A nanobody against a MoaF-like domain, step by step

The surface we are looking at is a stretch of beta strands and neighbouring loops, where greasy and aromatic side chains mix with polar ones. It belongs to a MoaF-like domain-containing protein from Stenotrophomonas, and the binder covering it is a nanobody.

Here is the target, possibly one domain of the full protein: MRTLRPFAALILACAPLGAWACSPTGYPGTGQTMLSDFDNGAFLIHFHDDGCTASFWGVSGDAIGNDNTVEYAYTPMGAGLHRLTWVAFKPEKVVFANVVHIQNWNTCMVYSSLSKPDMTFVHWQGPQIRNWDSTSDSVACPGTRMPPPEGGDLAG

Here is the starting nanobody: QVQLVESGGGPVEAGGSLRLSCAASGRTFSGNLMAWFRQAPGKEREFLSVLILSIDWTSIADSVKGRFTMSRDPAKITVYLQMNGLKPEDTAVYYCAALQLEPRSRPGLSKIKYDWGQGTQVTVSS

Predicted starting complex, target first:
């Protein structure tokens, strides 16, 4: 008369990490390569066609030597504002930082906020050039209609 | 395979000027980003400047800003480093680099690949 074992359905929401799959975020910059020209260093950032990963390469100043590929979350903020968030890891998969970018597509500015586990906080900002990897005059700025992305060498 | 050839180095007196050139040959799909580095004896390679050819965007390291200028020939894949007000501490081997981006979608696997020239010696005498 006592068969009250809970029928706990084991709901495993764990996607296999070895599949390298994440869900597309809906970020409208997907497929583009952008230059983020921060105060102390510039990065090239490519938003991969999977809609959820981005690769970045430090190309000037303090950014040199800082390259990685990250899985990002995207939240539209309205009014041409786009928020991206990711966790940066050291090679040993230790959390190095939480990173937030806010991109203002009207002003062509990007703002970066980086929070480290040791309570170090770093903020950078600077111009952002979108869709630069086509012929040289395709730079998007406030009020400019953005051309369709071209297949570029950076996209592979 | 991209081959990079630096030229224009040599001896120069302090306060003098040199213009280095870097020509790319065997071009495939690289050369979108070109950079200058230098390496003094016993030191690590030091970033000097970078140029993104498609948008004529450049950046210069603070240590040489105001003295060094990077430019390109608009008709070909050739970049230049104009060096003015040279000092004895500018003595180094100067390297041209072509940066190739490897668009890998796996976390932790992407990196910049550098194609390096052979280098050109700059020697600044007192």
């Amino acid at each position: 008369m006592r068969t009250l074992r809970p029928f706990a359905a084991l709901i495993l929401a764990c996607a296999p990490l070895g599949a390298w799959a994440c869900s597309p975020t809906g970020y409208p910059g997907t497929g583009q390569t952008m230059l983020s020209d921060f105060d102390n260093g510039a990065f090239l950032i490519h938003f991969h066609d999977d809609g959820c990963t981005a690769s970045f390469w430090g190309v000037s100043g303090d950014a040199i030597g800082n390259d990685n590929t990250v899985e990002y979350a995207y939240t539209p903020m309205g009014a041409g504002l786009h928020r991206l968030t990711w966790v940066a890891f050291k090679p040993e998969k230790v959390v190095f930082a939480n990173v937030v970018h806010i991109q203002n597509w009207n002003t062509c500015m990007v703002y970066s906020s980086l929070s480290k586990p040791d309570m170090t906080f770093v903020h950078w900002q600077g111009p952002q050039i979108r869709n630069w990897d086509s012929t040289s005059d395709s730079v998007a700025c406030p009020g400019t209609r953005m051309p369709p992305p071209e297949g570029g060498d950076l996209a592979g | 395979q991209v081959q990079l050839v630096e030229s224009g180095g040599g001896p120069v007196e302090a306060g003098g000027s040199l213009r280095l050139s870097c020509a790319a040959s065997g071009r495939t799909f690289s050369g979108n980003l070109m950079a200058w580095f230098r390496q003094a004896p016993g030191k690590e390679r030091e970033f000097l400047s970078v140029l993104i050819l498609s948008i004529d965007w450049t950046s210069i390291a603070d240590s040489v800003k105001g003295r060094f200028t990077m430019s390109r020939d608009p008709a070909k894949i050739t970049v230049y480093l104009q060096m003015n007000g040279l000092k004895p501490e500018d003595t180094a081997v100067y390297y041209c680099a072509a940066l190739q981006l490897e668009p890998r979608s796996r976390p932790g696997l992407s990196k910049i690949k550098y194609d390096w020239g052979q280098g050109t010696q700059v020697t600044v005498s007192s």

All structures here are computed, and every effect comes from comparing predicted interfaces, so nothing is measured. Numbering runs sequentially along each chain, not by an antibody scheme. Every swap is made in the binder, on the best design so far, which we call the parent. Keep in mind that both proteins have a Trp57.

Let's talk about step one: p.Trp57Arg, p.Ser105Phe and p.Pro107Leu. The binder's Trp57, in CDR2, rests on the target's Leu35, Asp37 and Ala42 and hydrogen-bonds to that aspartate. In CDR3, Ser105 grazes the target's His48 and Asp50, and Pro107 its Thr69. Together, the swaps are predicted to hurt binding badly. No reliable pose emerges, and with three changes we cannot single one out.

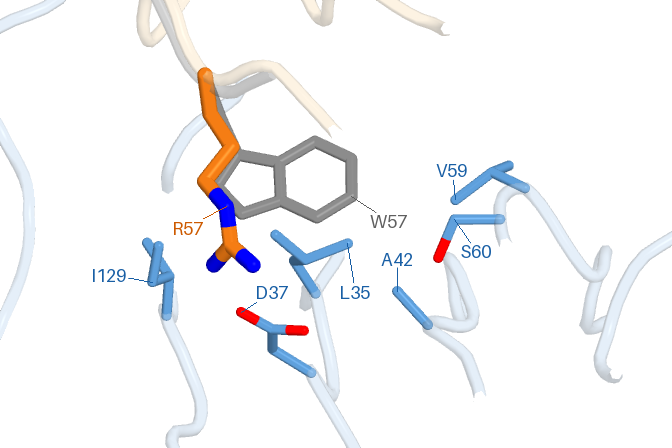
Here p.Trp57Arg is laid onto the earlier pose near the target's Leu35, Asp37 and Ala42, with the old side chain gray, the new one orange and target residues blue. The close-ups each come from a single predicted structure, whose polar contacts are dashed; some don't hold up in repeat predictions, and the text doesn't count them.

Step two is p.Trp57Asn alone, exchanging the ring over the target's Leu35 and Ala42 for a small amide. After this swap, the binder is predicted to hold on far more loosely than the parent does. Its placement is uncertain. Asparagine can donate a hydrogen bond, but probably covers too little of that nonpolar patch.

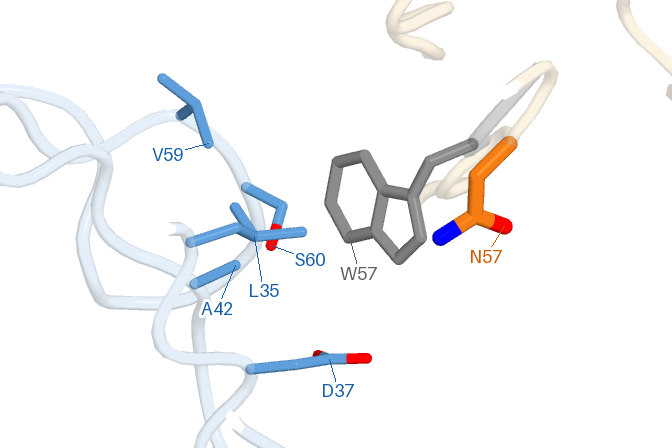
The swap p.Trp57Asn is laid onto the earlier pose beside the target's Leu35, Asp37 and Ala42.

Step three combines p.Leu33Phe, p.Ser59Thr and p.Ile112Val. Leu33, in CDR1, lies against the target's Leu44 and Val59. Ser59, in CDR2, brushes the target's Ser60, and Ile112, in CDR3, leans on the target's Trp57. Carrying these swaps, the binder forms a modelled interaction much weaker than the parent's. It has no dependable pose. Enlarging one packing residue while trimming another may spoil the fit.

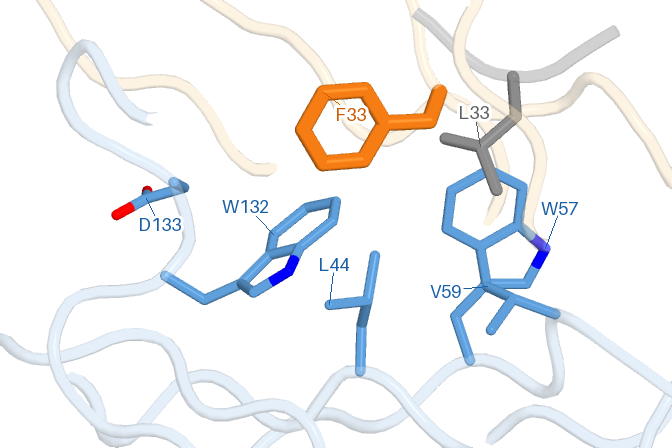
This close-up shows p.Leu33Phe with the target's Leu44, Trp57, Val59 and Trp132.

Step four takes p.Trp57Arg by itself, at the site that hydrogen-bonds to the target's Asp37. If we introduce it, what we expect to see is far looser binding. Again the pose is unresolved, so this swap is damaging even without its companions from step one. Arginine could pair with the aspartate, but a flexible, charged chain is probably a poor substitute for a flat ring on the target's Leu35 and Ala42.

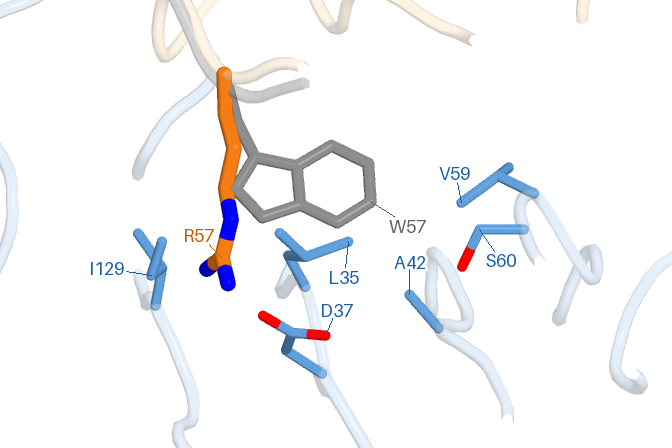
The lone swap p.Trp57Arg is laid onto the earlier pose by the target's Leu35, Asp37 and Ala42.

Step five is p.Pro107Gln, replacing the CDR3 proline that skims the target's Thr69. The modelled interface afterwards is plausibly as stable as before, and we keep the parent. The glutamine finds no lasting contact, while the pose shifts and the binder's Ser54 gains a hydrogen bond to the backbone of the target's Trp132. The proline seems to contribute little here.

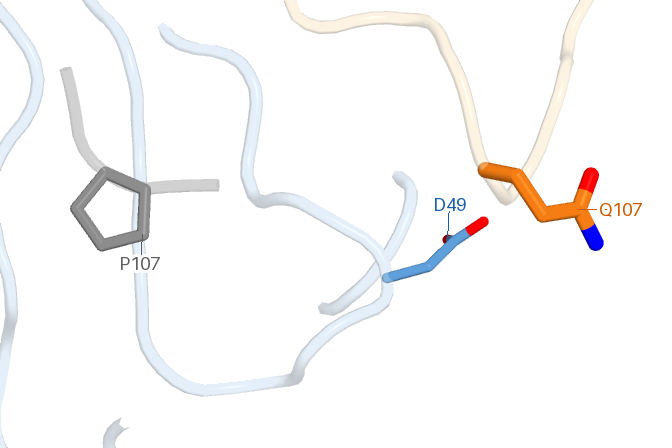
Here p.Pro107Gln appears with the target's Asp49, the old binder laid onto the new pose.

Let's talk about step six: p.Leu33Phe, p.Ser59Val and p.Ile112Leu. The old residues touch, respectively, the target's Leu44 and Val59, its Ser60 lightly, and its Trp57. The set is predicted to hurt binding severely. There is no trustworthy pose to inspect. The phenylalanine shared with step three is a suspect, but the same two other positions change both times.

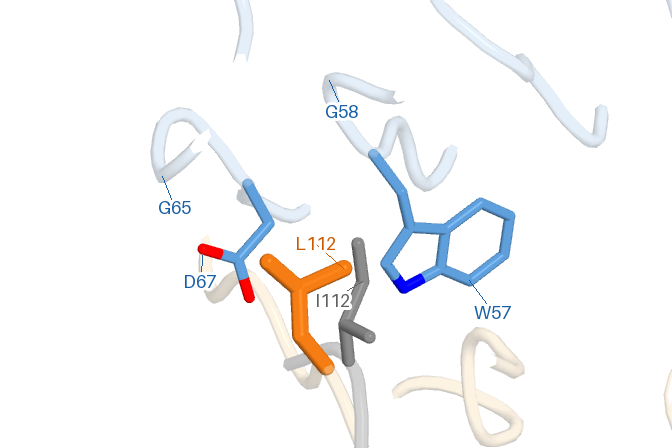
The swap p.Ile112Leu is laid onto the earlier pose near the target's Trp57, Gly58, Gly65 and Asp67.

Step seven is p.Trp57Val, a small hydrophobe in place of the ring on the target's Leu35, Asp37 and Ala42. After it, the binder is expected to grip much more loosely than the parent. No clear pose forms. Charged, polar and greasy replacements now fare alike, which suggests the site needs tryptophan's broad face, perhaps together with its hydrogen bond.

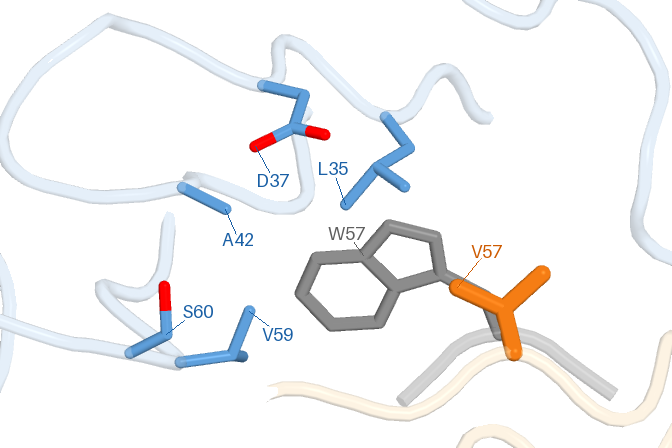
Here p.Trp57Val is laid onto the earlier pose beside the target's Leu35, Asp37 and Ala42.

Step eight changes CDR3 with p.Pro103Gly, p.Gly108Leu and p.Ser110Gly. Pro103 has no stable contact, Gly108 grazes the target's Thr69, and Ser110 hydrogen-bonds to the target's Ser55. Carrying these, the binder forms a predicted interaction that roughly matches the parent's, so the parent stays. In a shifted pose, Gly103 remains unengaged, Leu108 brushes the target's Trp57, and Gly110 brushes its Trp57 and Asp67. The serine's bond goes, as does the packing of the binder's Leu101 on the target's Trp57. Apparently the loop can settle in more than one way.

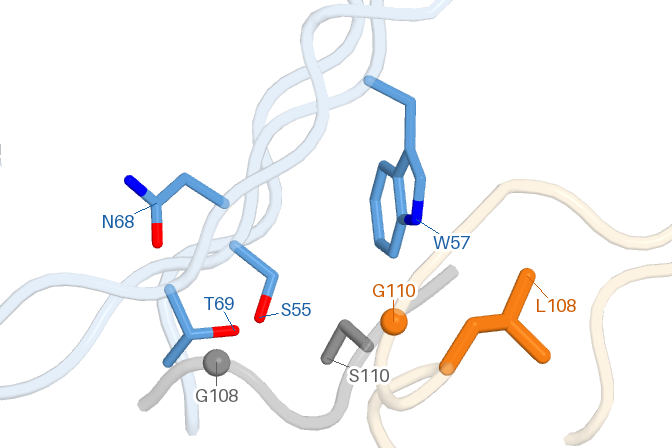
The swaps p.Ser110Gly and p.Gly108Leu are shown with the target's Ser55, Trp57, Asn68 and Thr69.

Step nine is p.Ile55Leu, at a CDR2 residue resting on the target's Trp132. If we introduce it, the prediction is looser binding. The binder cannot be placed with confidence. Since the two side chains are the same size, shape is the likely issue: isoleucine branches nearer the backbone.

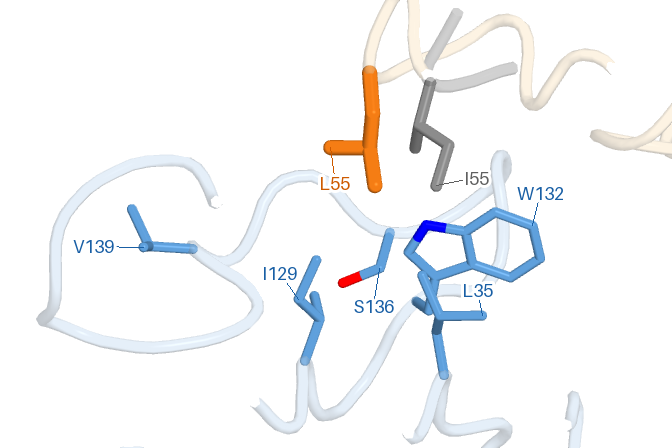
This view shows p.Ile55Leu among the target's Leu35, Ile129, Trp132 and Val139.

Step ten brings p.Gly31Asn, p.Ser105Gly and p.Ser110Thr. Gly31, in CDR1, makes no regular contact, Ser105 skims the target's His48 and Asp50, and Ser110 bonds to its Ser55. The computed interface afterwards is plausibly more stable, and this design becomes the parent. Neither Asn31 nor Gly105 engages the target consistently, but Thr110 lies against the target's Trp57 and Asn68 and hydrogen-bonds to its Thr69. The binder's Ser54 also bonds to the backbone of the target's Trp132. Threonine keeps a hydroxyl and adds a methyl for packing, which may help, though the credit belongs to the whole set.

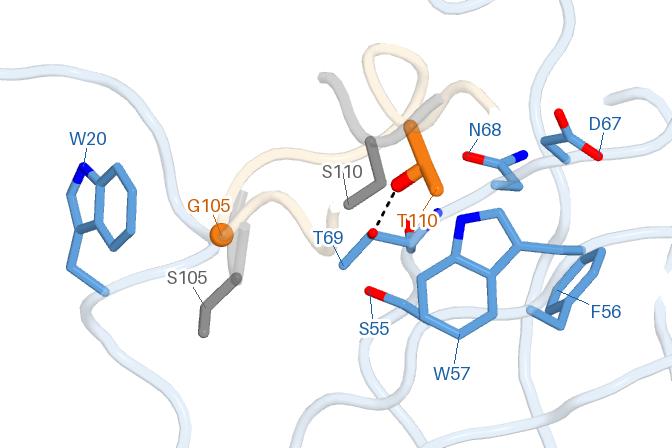
The swaps p.Ser110Thr and p.Ser105Gly appear with the target's Ser55, Trp57, Asn68 and Thr69.

Let's talk about step eleven, p.Ile52Leu, where the CDR2 isoleucine sits against the target's Leu35 and Trp132. It is predicted to help binding, and we carry it forward. Leu52 keeps only Trp132, and the pose moves. The binder's Ser54 and Asp56 form backbone-to-backbone hydrogen bonds with the target's Met146 and Thr144, respectively, and its Arg72 bonds to the backbone of the target's Pro147. Meanwhile, the binder's Leu33 and Ser54 lose their contacts with the target's Trp132. The gain probably comes from reseating CDR2 more than from the leucine's own packing.

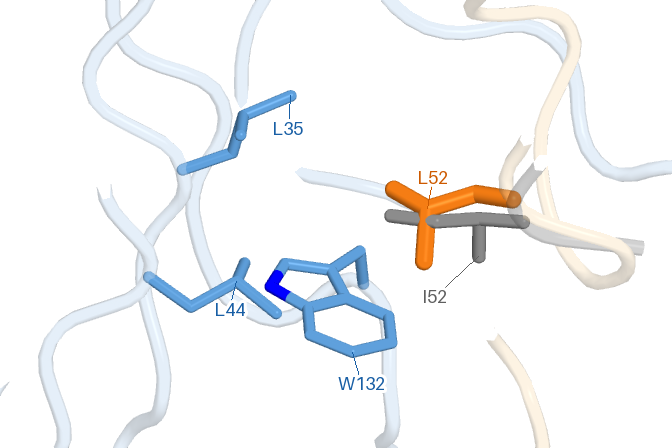
Here p.Ile52Leu is shown with the target's Leu35, Leu44 and Trp132.

Step twelve is p.Asn31Val, at the CDR1 position with no persistent target contact. After it, the binder is predicted to hold on more tightly than the parent does, and takes over that role. Valine makes no steady contact either. The binder's Ser54 regains its bond to the backbone of the target's Trp132, while its Ser59 and Arg72 lose bonds to the target's Ser60 and Pro147. These contacts do not clearly explain the gain, which may come from the shape of CDR1.

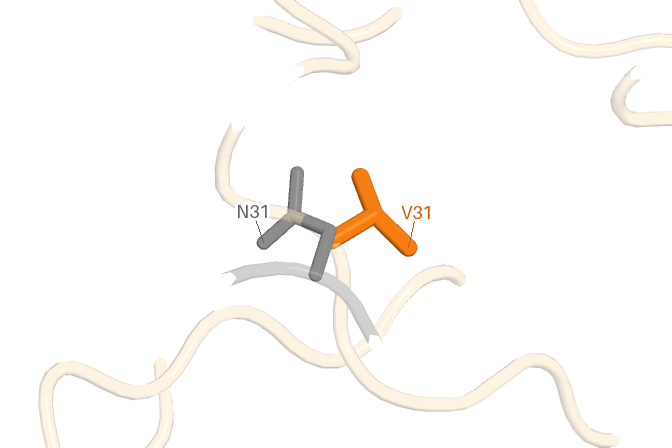
The swap p.Asn31Val is shown with no target residue close enough to draw.

Step thirteen combines p.Phe29Pro, p.Ser30Pro and p.Ser54Lys. The two CDR1 residues have no firm contact, while Ser54, in CDR2, bonds to the backbone of the target's Trp132. Carrying these swaps, the binder forms a computed interaction weaker than the parent's. The prolines stay unengaged, and Lys54 bonds to the backbone of the target's Ser136 instead. Either the displaced bond or a stiffened CDR1 could be responsible.

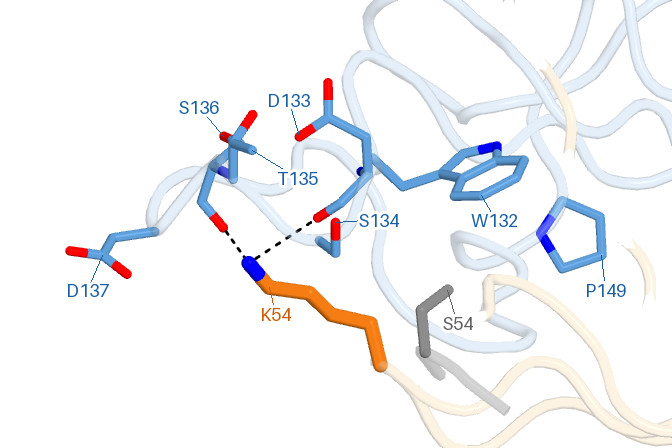
This close-up shows p.Ser54Lys near the target's Trp132, Asp133 and Ser136.

Step fourteen is p.Leu33Ile, p.Ile55Val and p.Asp56Gly. In this parent, Leu33 rests on the target's Val59, Ile55 nestles among its Ile129, Trp132 and Val139, and Asp56 grazes its Met146. If we introduce all three, we expect to see much looser binding. The pose shifts: Ile33 meets the target's Trp132, Val55 meets its Pro142, and Gly56 has no lasting partner. The binder's Pro103 also comes off the target's Thr33 and Trp57. Leaving the hydrophobic cluster around position 55 is a plausible cost, though no swap is isolated.

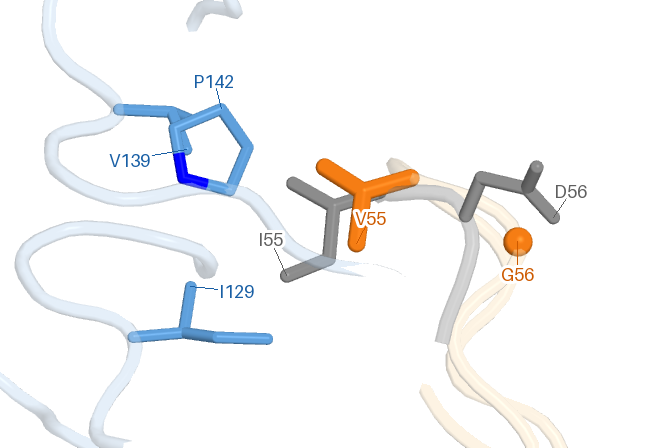
The swaps p.Ile55Val and p.Asp56Gly appear with the target's Ile129, Val139 and Pro142, the old binder laid onto the new pose.

Step fifteen is p.Ser59Lys, at the CDR2 serine that just reaches the target's Ser60. The modelled interface afterwards is plausibly less stable. Lys59 does form a salt bridge with the target's Asp37 and lies against its Ser60. Over in CDR3, however, Pro103 leaves the target's Thr33, Arg104 leaves its His46, and Gly108 loses a backbone hydrogen bond to its Thr69. The new charge pair apparently does not repay those losses.

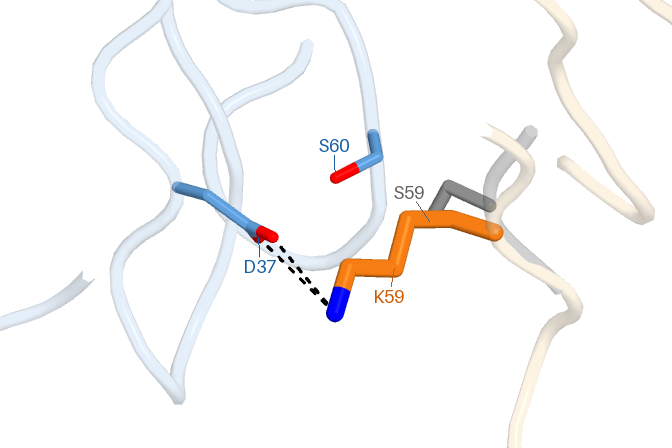
Here p.Ser59Lys is shown with the target's Asp37 and Ser60.

Let's talk about step sixteen, p.Leu33Trp, replacing the CDR1 leucine on the target's Val59. It is predicted to hurt binding greatly. Trp33 still touches that valine and adds a hydrogen bond to its backbone, but the pose moves. The binder's Val50 and Leu52 pick up the target's Ser60 and Leu35, respectively. In exchange, its Ser54 loses the bond to the target's Trp132, Leu101 comes off the target's Leu44, and Thr110 loses a backbone bond to the target's Trp57. The ring probably pushes the binder out of register. With phenylalanine and isoleucine also appearing only in poor designs, leucine's particular shape seems to suit this spot.

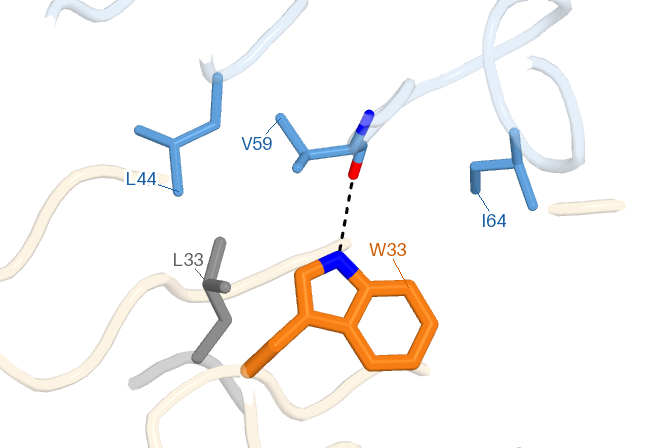
The swap p.Leu33Trp is shown with the target's Leu44, Val59 and Ile64.

The best design overall is therefore the one from step twelve, which differs from the start by p.Gly31Val, p.Ile52Leu, p.Ser105Gly and p.Ser110Thr. Its interface is confidently modelled, and its predicted binding is far better than the starting nanobody's.

Here is its sequence: QVQLVESGGGPVEAGGSLRLSCAASGRTFSVNLMAWFRQAPGKEREFLSVLLLSIDWTSIADSVKGRFTMSRDPAKITVYLQMNGLKPEDTAVYYCAALQLEPRGRPGLTKIKYDWGQGTQVTVSS

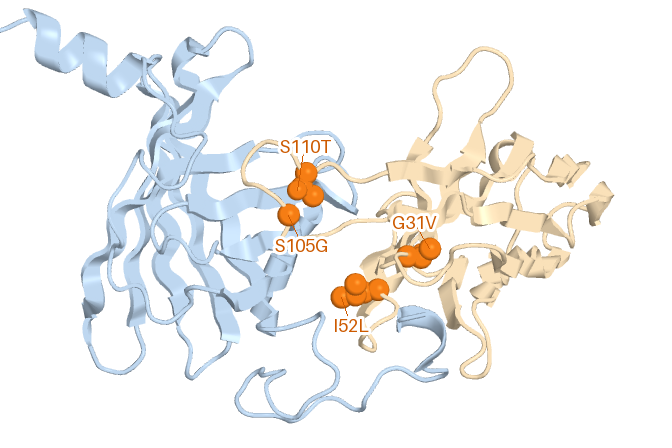
The whole final complex shows the target in pale blue, the binder in pale orange, and side chains that differ from the start as orange spheres.

So what does this target want? Most clearly, the predictions favor tryptophan at binder position 57, covering the target's Leu35, Ala42 and Ile129 and bonding to its Asp37. They favor isoleucine at 55 and leucine at 52 around the target's Trp132, and leucine at 33 on its Val59. The best design also keeps a small hydrogen-bonding serine at 54 and has valine at 31, away from the target.

In CDR3, the favored arrangement surrounds the target's Trp57 with Leu101, Pro103, Thr110 and Ile112, while Arg104 pairs with the target's Asp133. From the framework, Phe37 and Phe47 cover the target's Ile64. These are modelled contacts, not individually tested requirements.

The predictions argue against replacing the binder's Trp57, putting a bulky ring at 33, changing the branching at 55, or placing lysine at 59. On this surface, they favor side chains that fit the hydrophobic patches over a new hydrogen bond or salt bridge that unsettles the rest of the interface.